Engineer: The target is an FDX-ACB domain-containing protein from the Bacteroidota/Chlorobiota group: MSDTILSLSDTLNHRTVFKPFSNFPPVLRDLSILVDSSLKQGDIMDTILSVNTGKLLKKVSLYDIYEPKNEGSKKSYTYSLEYRADDRTLTNEEINKLQDKIVAELQKKLKAELRK

The starting minibinder is: SEEERKLAEKYYKKYRDISPIEYAKIQGPNGPPGPFDDPEEYVKYMKKNEPKYEALLKKREEEKKKNQ

Backbone model:
Amino acid sequence: MSDTILSLSDTLNHRTVFKPFSNFPPVLRDLSILVDSSLKQGDIMDTILSVNTGKLLKKVSLYDIYEPKNEGSKKSYTYSLEYRADDRTLTNEEINKLQDKIVAELQKKLKAELRK
Amino acid sequence: SEEERKLAEKYYKKYRDISPIEYAKIQGPNGPPGPFDDPEEYVKYMKKNEPKYEALLKKREEEKKKNQ
């Protein structure tokens, strides 16, 4: 059991880009959305970045694409959202509220459907 | 810096209209953050990768003309 956890941690350490680190750890959340395949990356990113997170949302990375066969012209995109404060540790409740705001804006502007 | 932030915005605006699939093929799953959080890193990334983005846009424009 514990050996599997350490192996996953070793995989995460393959990142070679170093930045000045905050004293407070980041928190990662996945966001899977089903949207029309005609949407552009900037349409999705502009919508996510339009949400006021108080500078807590630091990084948005697309890491998975799924093309459901039963959904016609739609595609499912999975993003990793990295949240971090420079001056404190974030609680799950704070992040859940921010994540909910981002999801709501994606649903409102892009008619995105939350997956999973 | 303010100069790097402005340059990052210029890159972002120029290449924002690609599809998420095309973006993922160029950036990969561990690409840099968006231009506003770490603009210096984004600019370094874009300077190395801009030819890939330009080739993609040129190919898309040629395909659109053929389909018209």

Analyst: All structures and binding effects here are computed, not measured, and could be mistaken.

Engineer: How do P to D at position 20 and D to K at position 37 affect binding?

Analyst: Negatively, the prediction says. Neither this mutant nor the start has a trustworthy pose, so contacts cannot explain it. The start remains the reference.

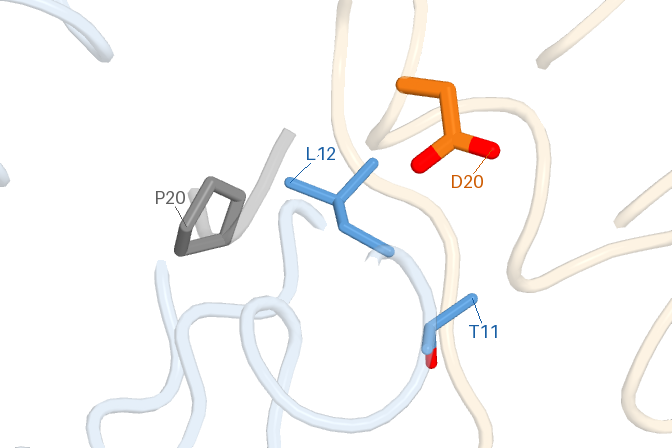
P to D at position 20 with target T11 and L12, the old binder overlaid on the new pose; old side chains are gray, new ones orange and target residues blue. Each close-up shows one of several predicted models, with close polar atoms joined by dashes; some don't hold up in repeat predictions, and the text doesn't count them.

Engineer: Which way does affinity move with I to V at position 21 and G to N at position 34?

Analyst: Sharply upward in the model, and a credible pose appears. V21, in the binder's second helix, rests against target I65. Loop residue N34 hydrogen-bonds to the target's L57 backbone and pairs backbones with its K58. Either edit could be responsible, and both enter the reference.

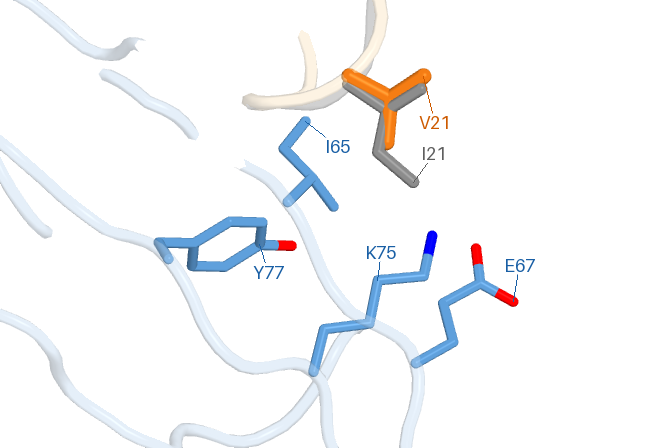
I to V at position 21, with target I65, E67, K75 and Y77.

Engineer: Does P to R at position 32 improve on that?

Analyst: No, predicted binding falls steeply. The loop proline only grazed target K58 to V60. Arginine pairs backbones with V60, but binder G31 loses its bond to target S61. Proline's rigid ring may be holding the loop in shape.

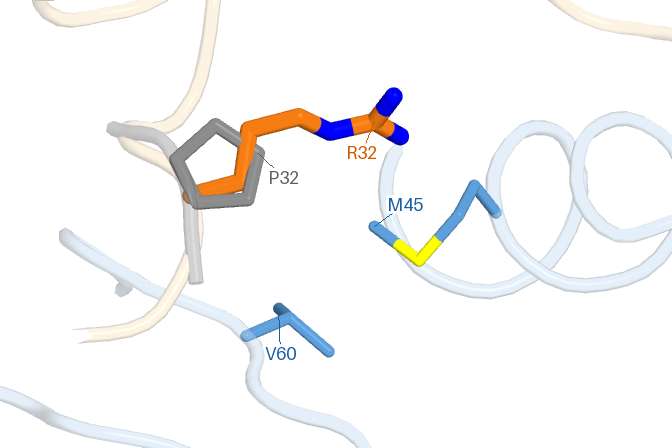
P to R at position 32, with target M45 and V60.

Engineer: Tighter or looser after G to M at position 28 and G to N at position 31?

Analyst: Much looser, as modelled. M28 gives up a faint touch on target L62, while N31 contacts and hydrogen-bonds to target S61, which the glycine backbone already bound. Perhaps the loop needs a bend that glycine makes easily.

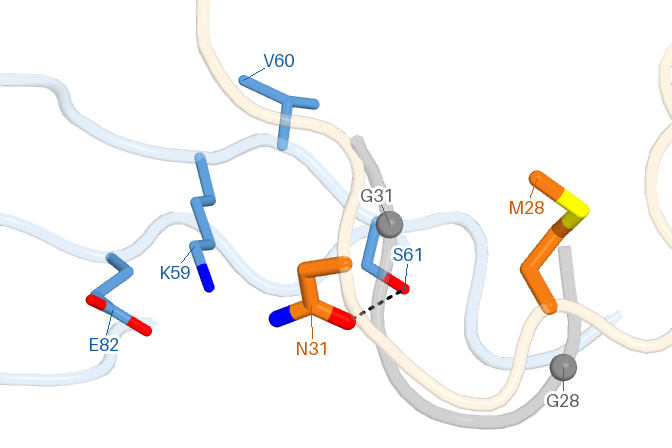
G to N at position 31 and G to M at position 28, with target K59, V60 and S61.

Engineer: Do D to G at position 17 and P to T at position 33 weaken the binder?

Analyst: Yes, it is predicted to be weaker. Loop position 17 skims target K40 either way. T33 leans on target K59 where proline brushed K58, and binder N34 loses its bond to the target's L57 backbone, possibly because the loop shifts.

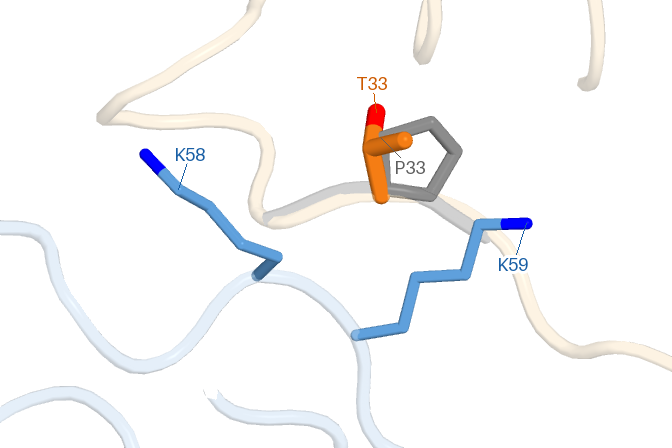
P to T at position 33, with target K58 and K59.

Engineer: What is the impact of P to Q at position 33 alone?

Analyst: Negative, most likely, by the prediction. Glutamine reaches further, bonding to target Q41 and touching M45 and V60. However, binder Y23 comes off target L62, and binder Q27 loses contacts with S61 and L62. Both replacements at 33 disturb other contacts, suggesting a structural role for proline.

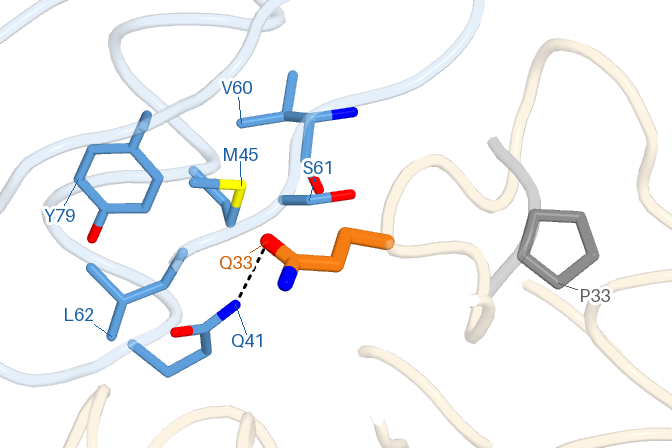
P to Q at position 33, the old binder overlaid on the new pose, with target Q41, M45, V60 and L62.

Engineer: Where does affinity go with Y to V at position 23 and N to A at position 34?

Analyst: Far downward, as computed. In the second helix, the smaller V23 keeps target Q41 but no longer reaches L62. A34 retains the backbone pairing with target K58 but has no amide to bond with L57. Either loss could matter.

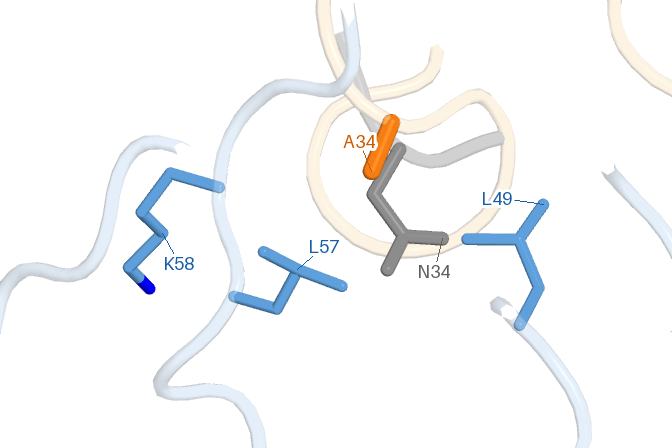
N to A at position 34, with target L49, L57 and K58.

Engineer: Is binding improved by N to G at position 30?

Analyst: Yes, predicted binding improves, and this becomes the reference. Both residues make only glancing contact around target K59 and S61. Binder Y23 gains a bond to the target's V60 backbone and binder Q27 to its S61, while G31 loses its own to S61. Glycine may let the loop settle more comfortably.

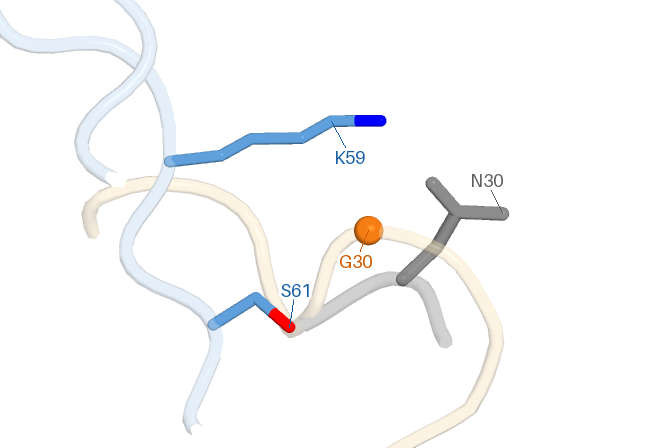
N to G at position 30, with target K59 and S61.

Engineer: Tighter or looser with A to H at position 24?

Analyst: Neither, in the model. This helix alanine sits against target L62. Histidine adds Y63, I65 and a bond to the Y63 backbone, but burying a polar ring may cost what those contacts earn. Alanine stays.

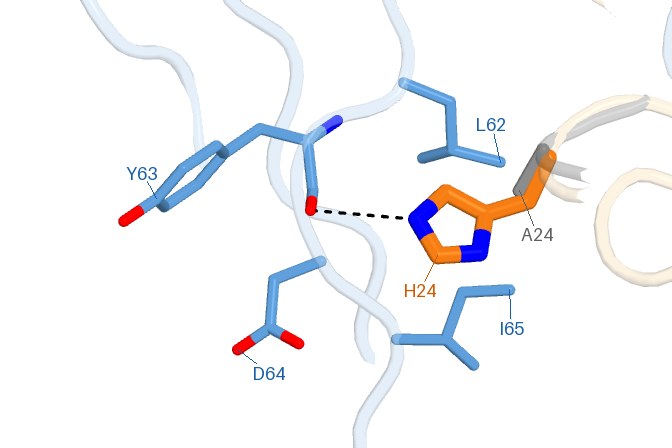
A to H at position 24, with target L62, Y63 and I65.

Engineer: Is the mutant with P to D at position 20 and P to F at position 32 weaker?

Analyst: Yes, far weaker by prediction. P20, in the second helix, nestles against target K40, Q41 and Y77. Charged aspartate abandons them, and binder I18 loses its backbone pairing with Q41. F32 reaches target M45 and bonds with V60, but removes the loop's proline. The blame cannot be divided.

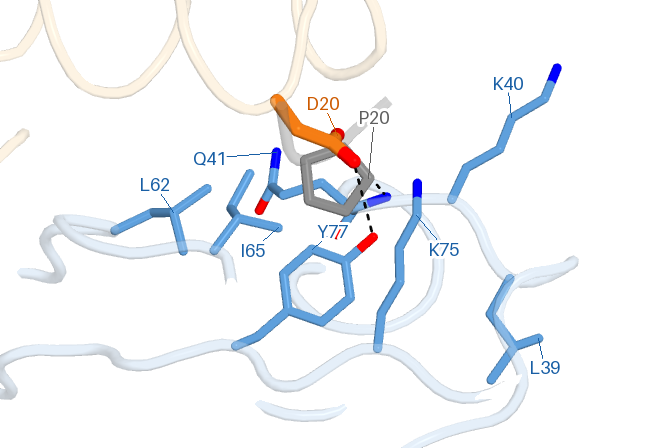
P to D at position 20, with target K40, Q41 and Y77.

Engineer: How would you describe R to Y at position 16 with A to G at position 24?

Analyst: Strongly negative, the model suggests. Loop residue R16 hydrogen-bonds to target G42 and forms salt bridges with D43 and D46; tyrosine merely lies against G42. G24 nearly lets go of target L62, and glycine may also loosen the helix.

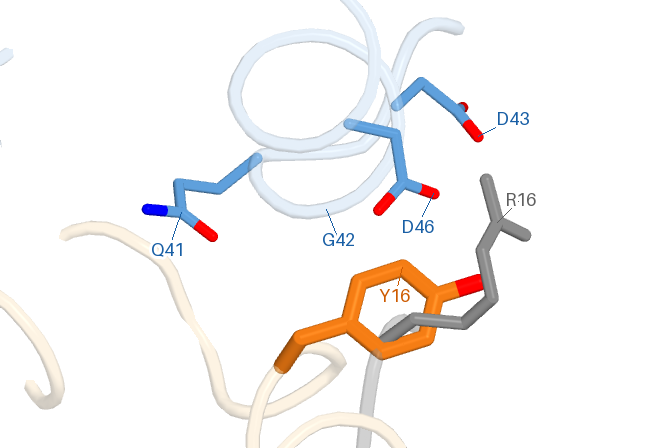
R to Y at position 16, with target G42, D43 and D46.

Engineer: Which direction for D to E at position 17 and D to N at position 37?

Analyst: Nowhere; computed affinity stays about level. Position 17 still skims target K40, and loop position 37 still meets target K55, so its negative charge seems dispensable. Neither edit is kept.

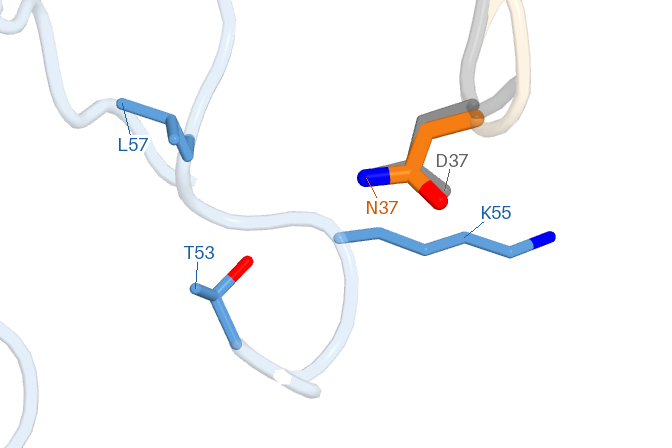
D to N at position 37, with target T53, K55 and L57.

Engineer: Do Y to I at position 12 and R to K at position 16 beat the reference?

Analyst: No, modelled binding declines greatly. Y12, in the first helix, lies against target M45 and D46 and hydrogen-bonds to D46. Isoleucine, shorter and without a hydroxyl, hardly reaches. K16 keeps the salt bridges but drops a bond to target G42. I suspect the tyrosine loss, though it is not isolated.

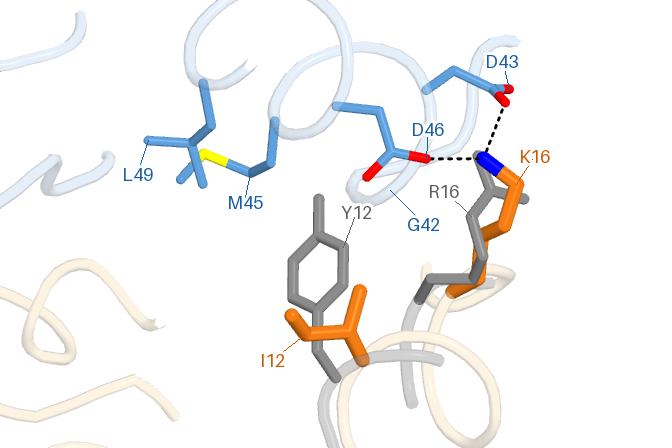
R to K at position 16 and Y to I at position 12, with target G42, D43, M45 and D46.

Engineer: Tighter or looser after Y to E at position 23 and G to E at position 30?

Analyst: Neither, really, as predicted, so the reference stands. E23 keeps target Q41 but loses L62 and the V60 bond. E30 forms a salt bridge with target K59, though near the like-charged E82. Gains and losses may cancel.

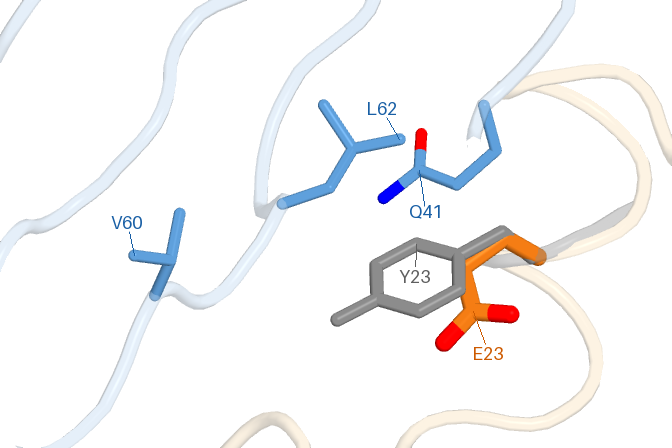
Y to E at position 23, with target Q41, V60 and L62.

Engineer: Do Q to N at position 27 and D to V at position 37 make a weaker binder?

Analyst: No, a stronger one in the model, and both join the reference. The shorter N27, in the second helix, gives up target S61 and L62. V37 touches target K58 as well as K55, plausibly along their hydrocarbon stems. Binder G31 gains a bond to target K59, and binder N34 reaches L49. With contacts both lost and gained, the cause is uncertain.

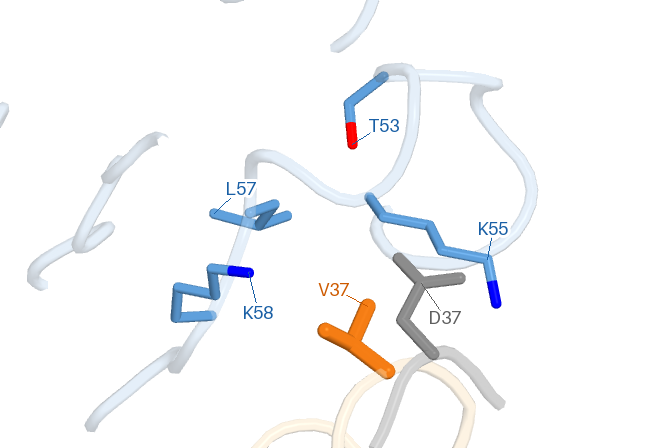
D to V at position 37, with target K55, L57 and K58.

Engineer: What is the impact of D to N at position 17 and P to E at position 29?

Analyst: Negligible, going by the prediction, and neither is kept. N17 remains marginal at target K40, and E29 lies against target Y63 as proline did. This loop proline appears replaceable.

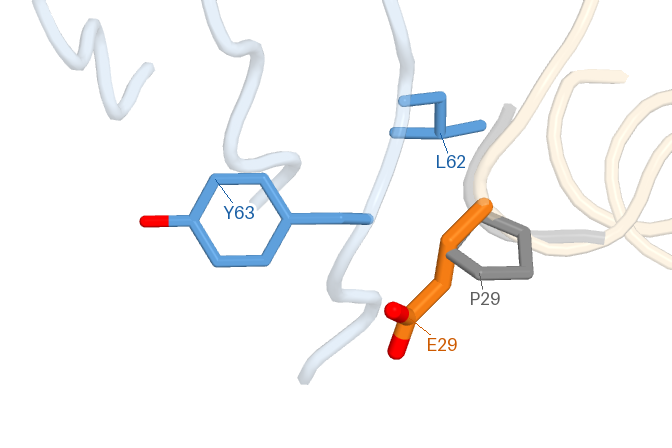
P to E at position 29, with target L62 and Y63.

Engineer: Which way with R to H at position 16 and P to V at position 29?

Analyst: Expected affinity stays put, as does the reference. H16 loses the salt bridges but keeps the bonds to target G42 and adds one to D46. V29 still meets target Y63. Hydrogen bonding at 16 may therefore substitute for charge.

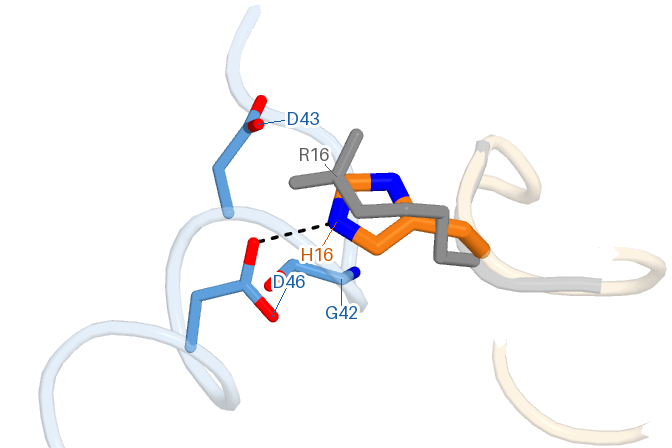
R to H at position 16, with target G42, D43 and D46.

Engineer: Is binding improved by Y to F at position 23 and N to Y at position 34?

Analyst: No, it is predicted to be far worse. F23 preserves the contacts with target Q41 and L62. Y34 spreads across target M45, L49 and V60 but forfeits the bonds to L57 and K58, and binder G31, P35 and V37 lose contacts too. The bulky ring probably displaces the loop, though both edits came together.

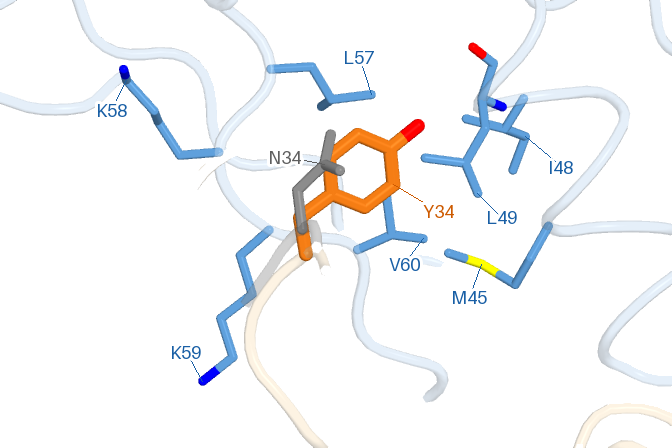
N to Y at position 34, with target M45, L49, L57, K58 and V60.

Engineer: Which design is best overall, and what does this target want?

Analyst: The best, predicted to bind far better than the start, carries V21, N27, G30, N34 and V37: SEEERKLAEKYYKKYRDISPVEYAKINGPGGPPNPFVDPEEYVKYMKKNEPKYEALLKKREEEKKKNQ

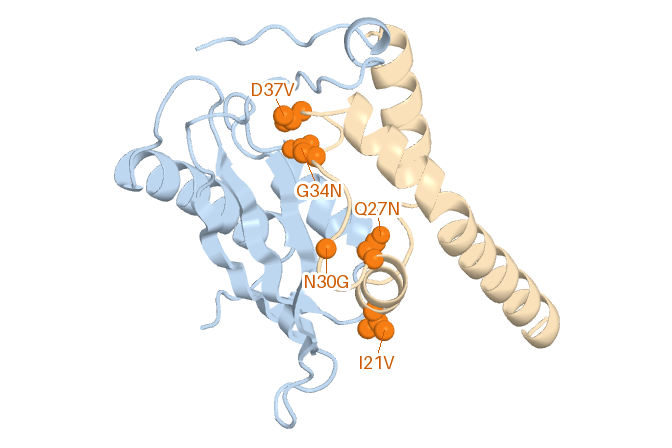
The final complex, target pale blue and binder pale orange, with side chains that differ from the start as orange spheres.

Analyst: Along the target helix from Q41 to L49, the predictions favor tyrosine at binder position 12 and a hydrogen-bond donor, arginine or histidine, at 16, with the binder's I18 backbone meeting Q41. They favor compact, nonpolar P20 and V21 against target Y77 and I65, with binder Y23 beside Q41 and L62. At the target's L57 to K59 strand, they favor a small amide at binder 34, with P35 and F36 covering target L49 and V37 against its lysines.

Binder positions 17 and 29 look tolerant. The predictions argue against replacing the binder's P32 or P33, and, less cleanly, against disturbing G28 and G31, putting aspartate at 20 or adding bulk at 34. Extra contacts seem to help little when they cost existing hydrogen bonds.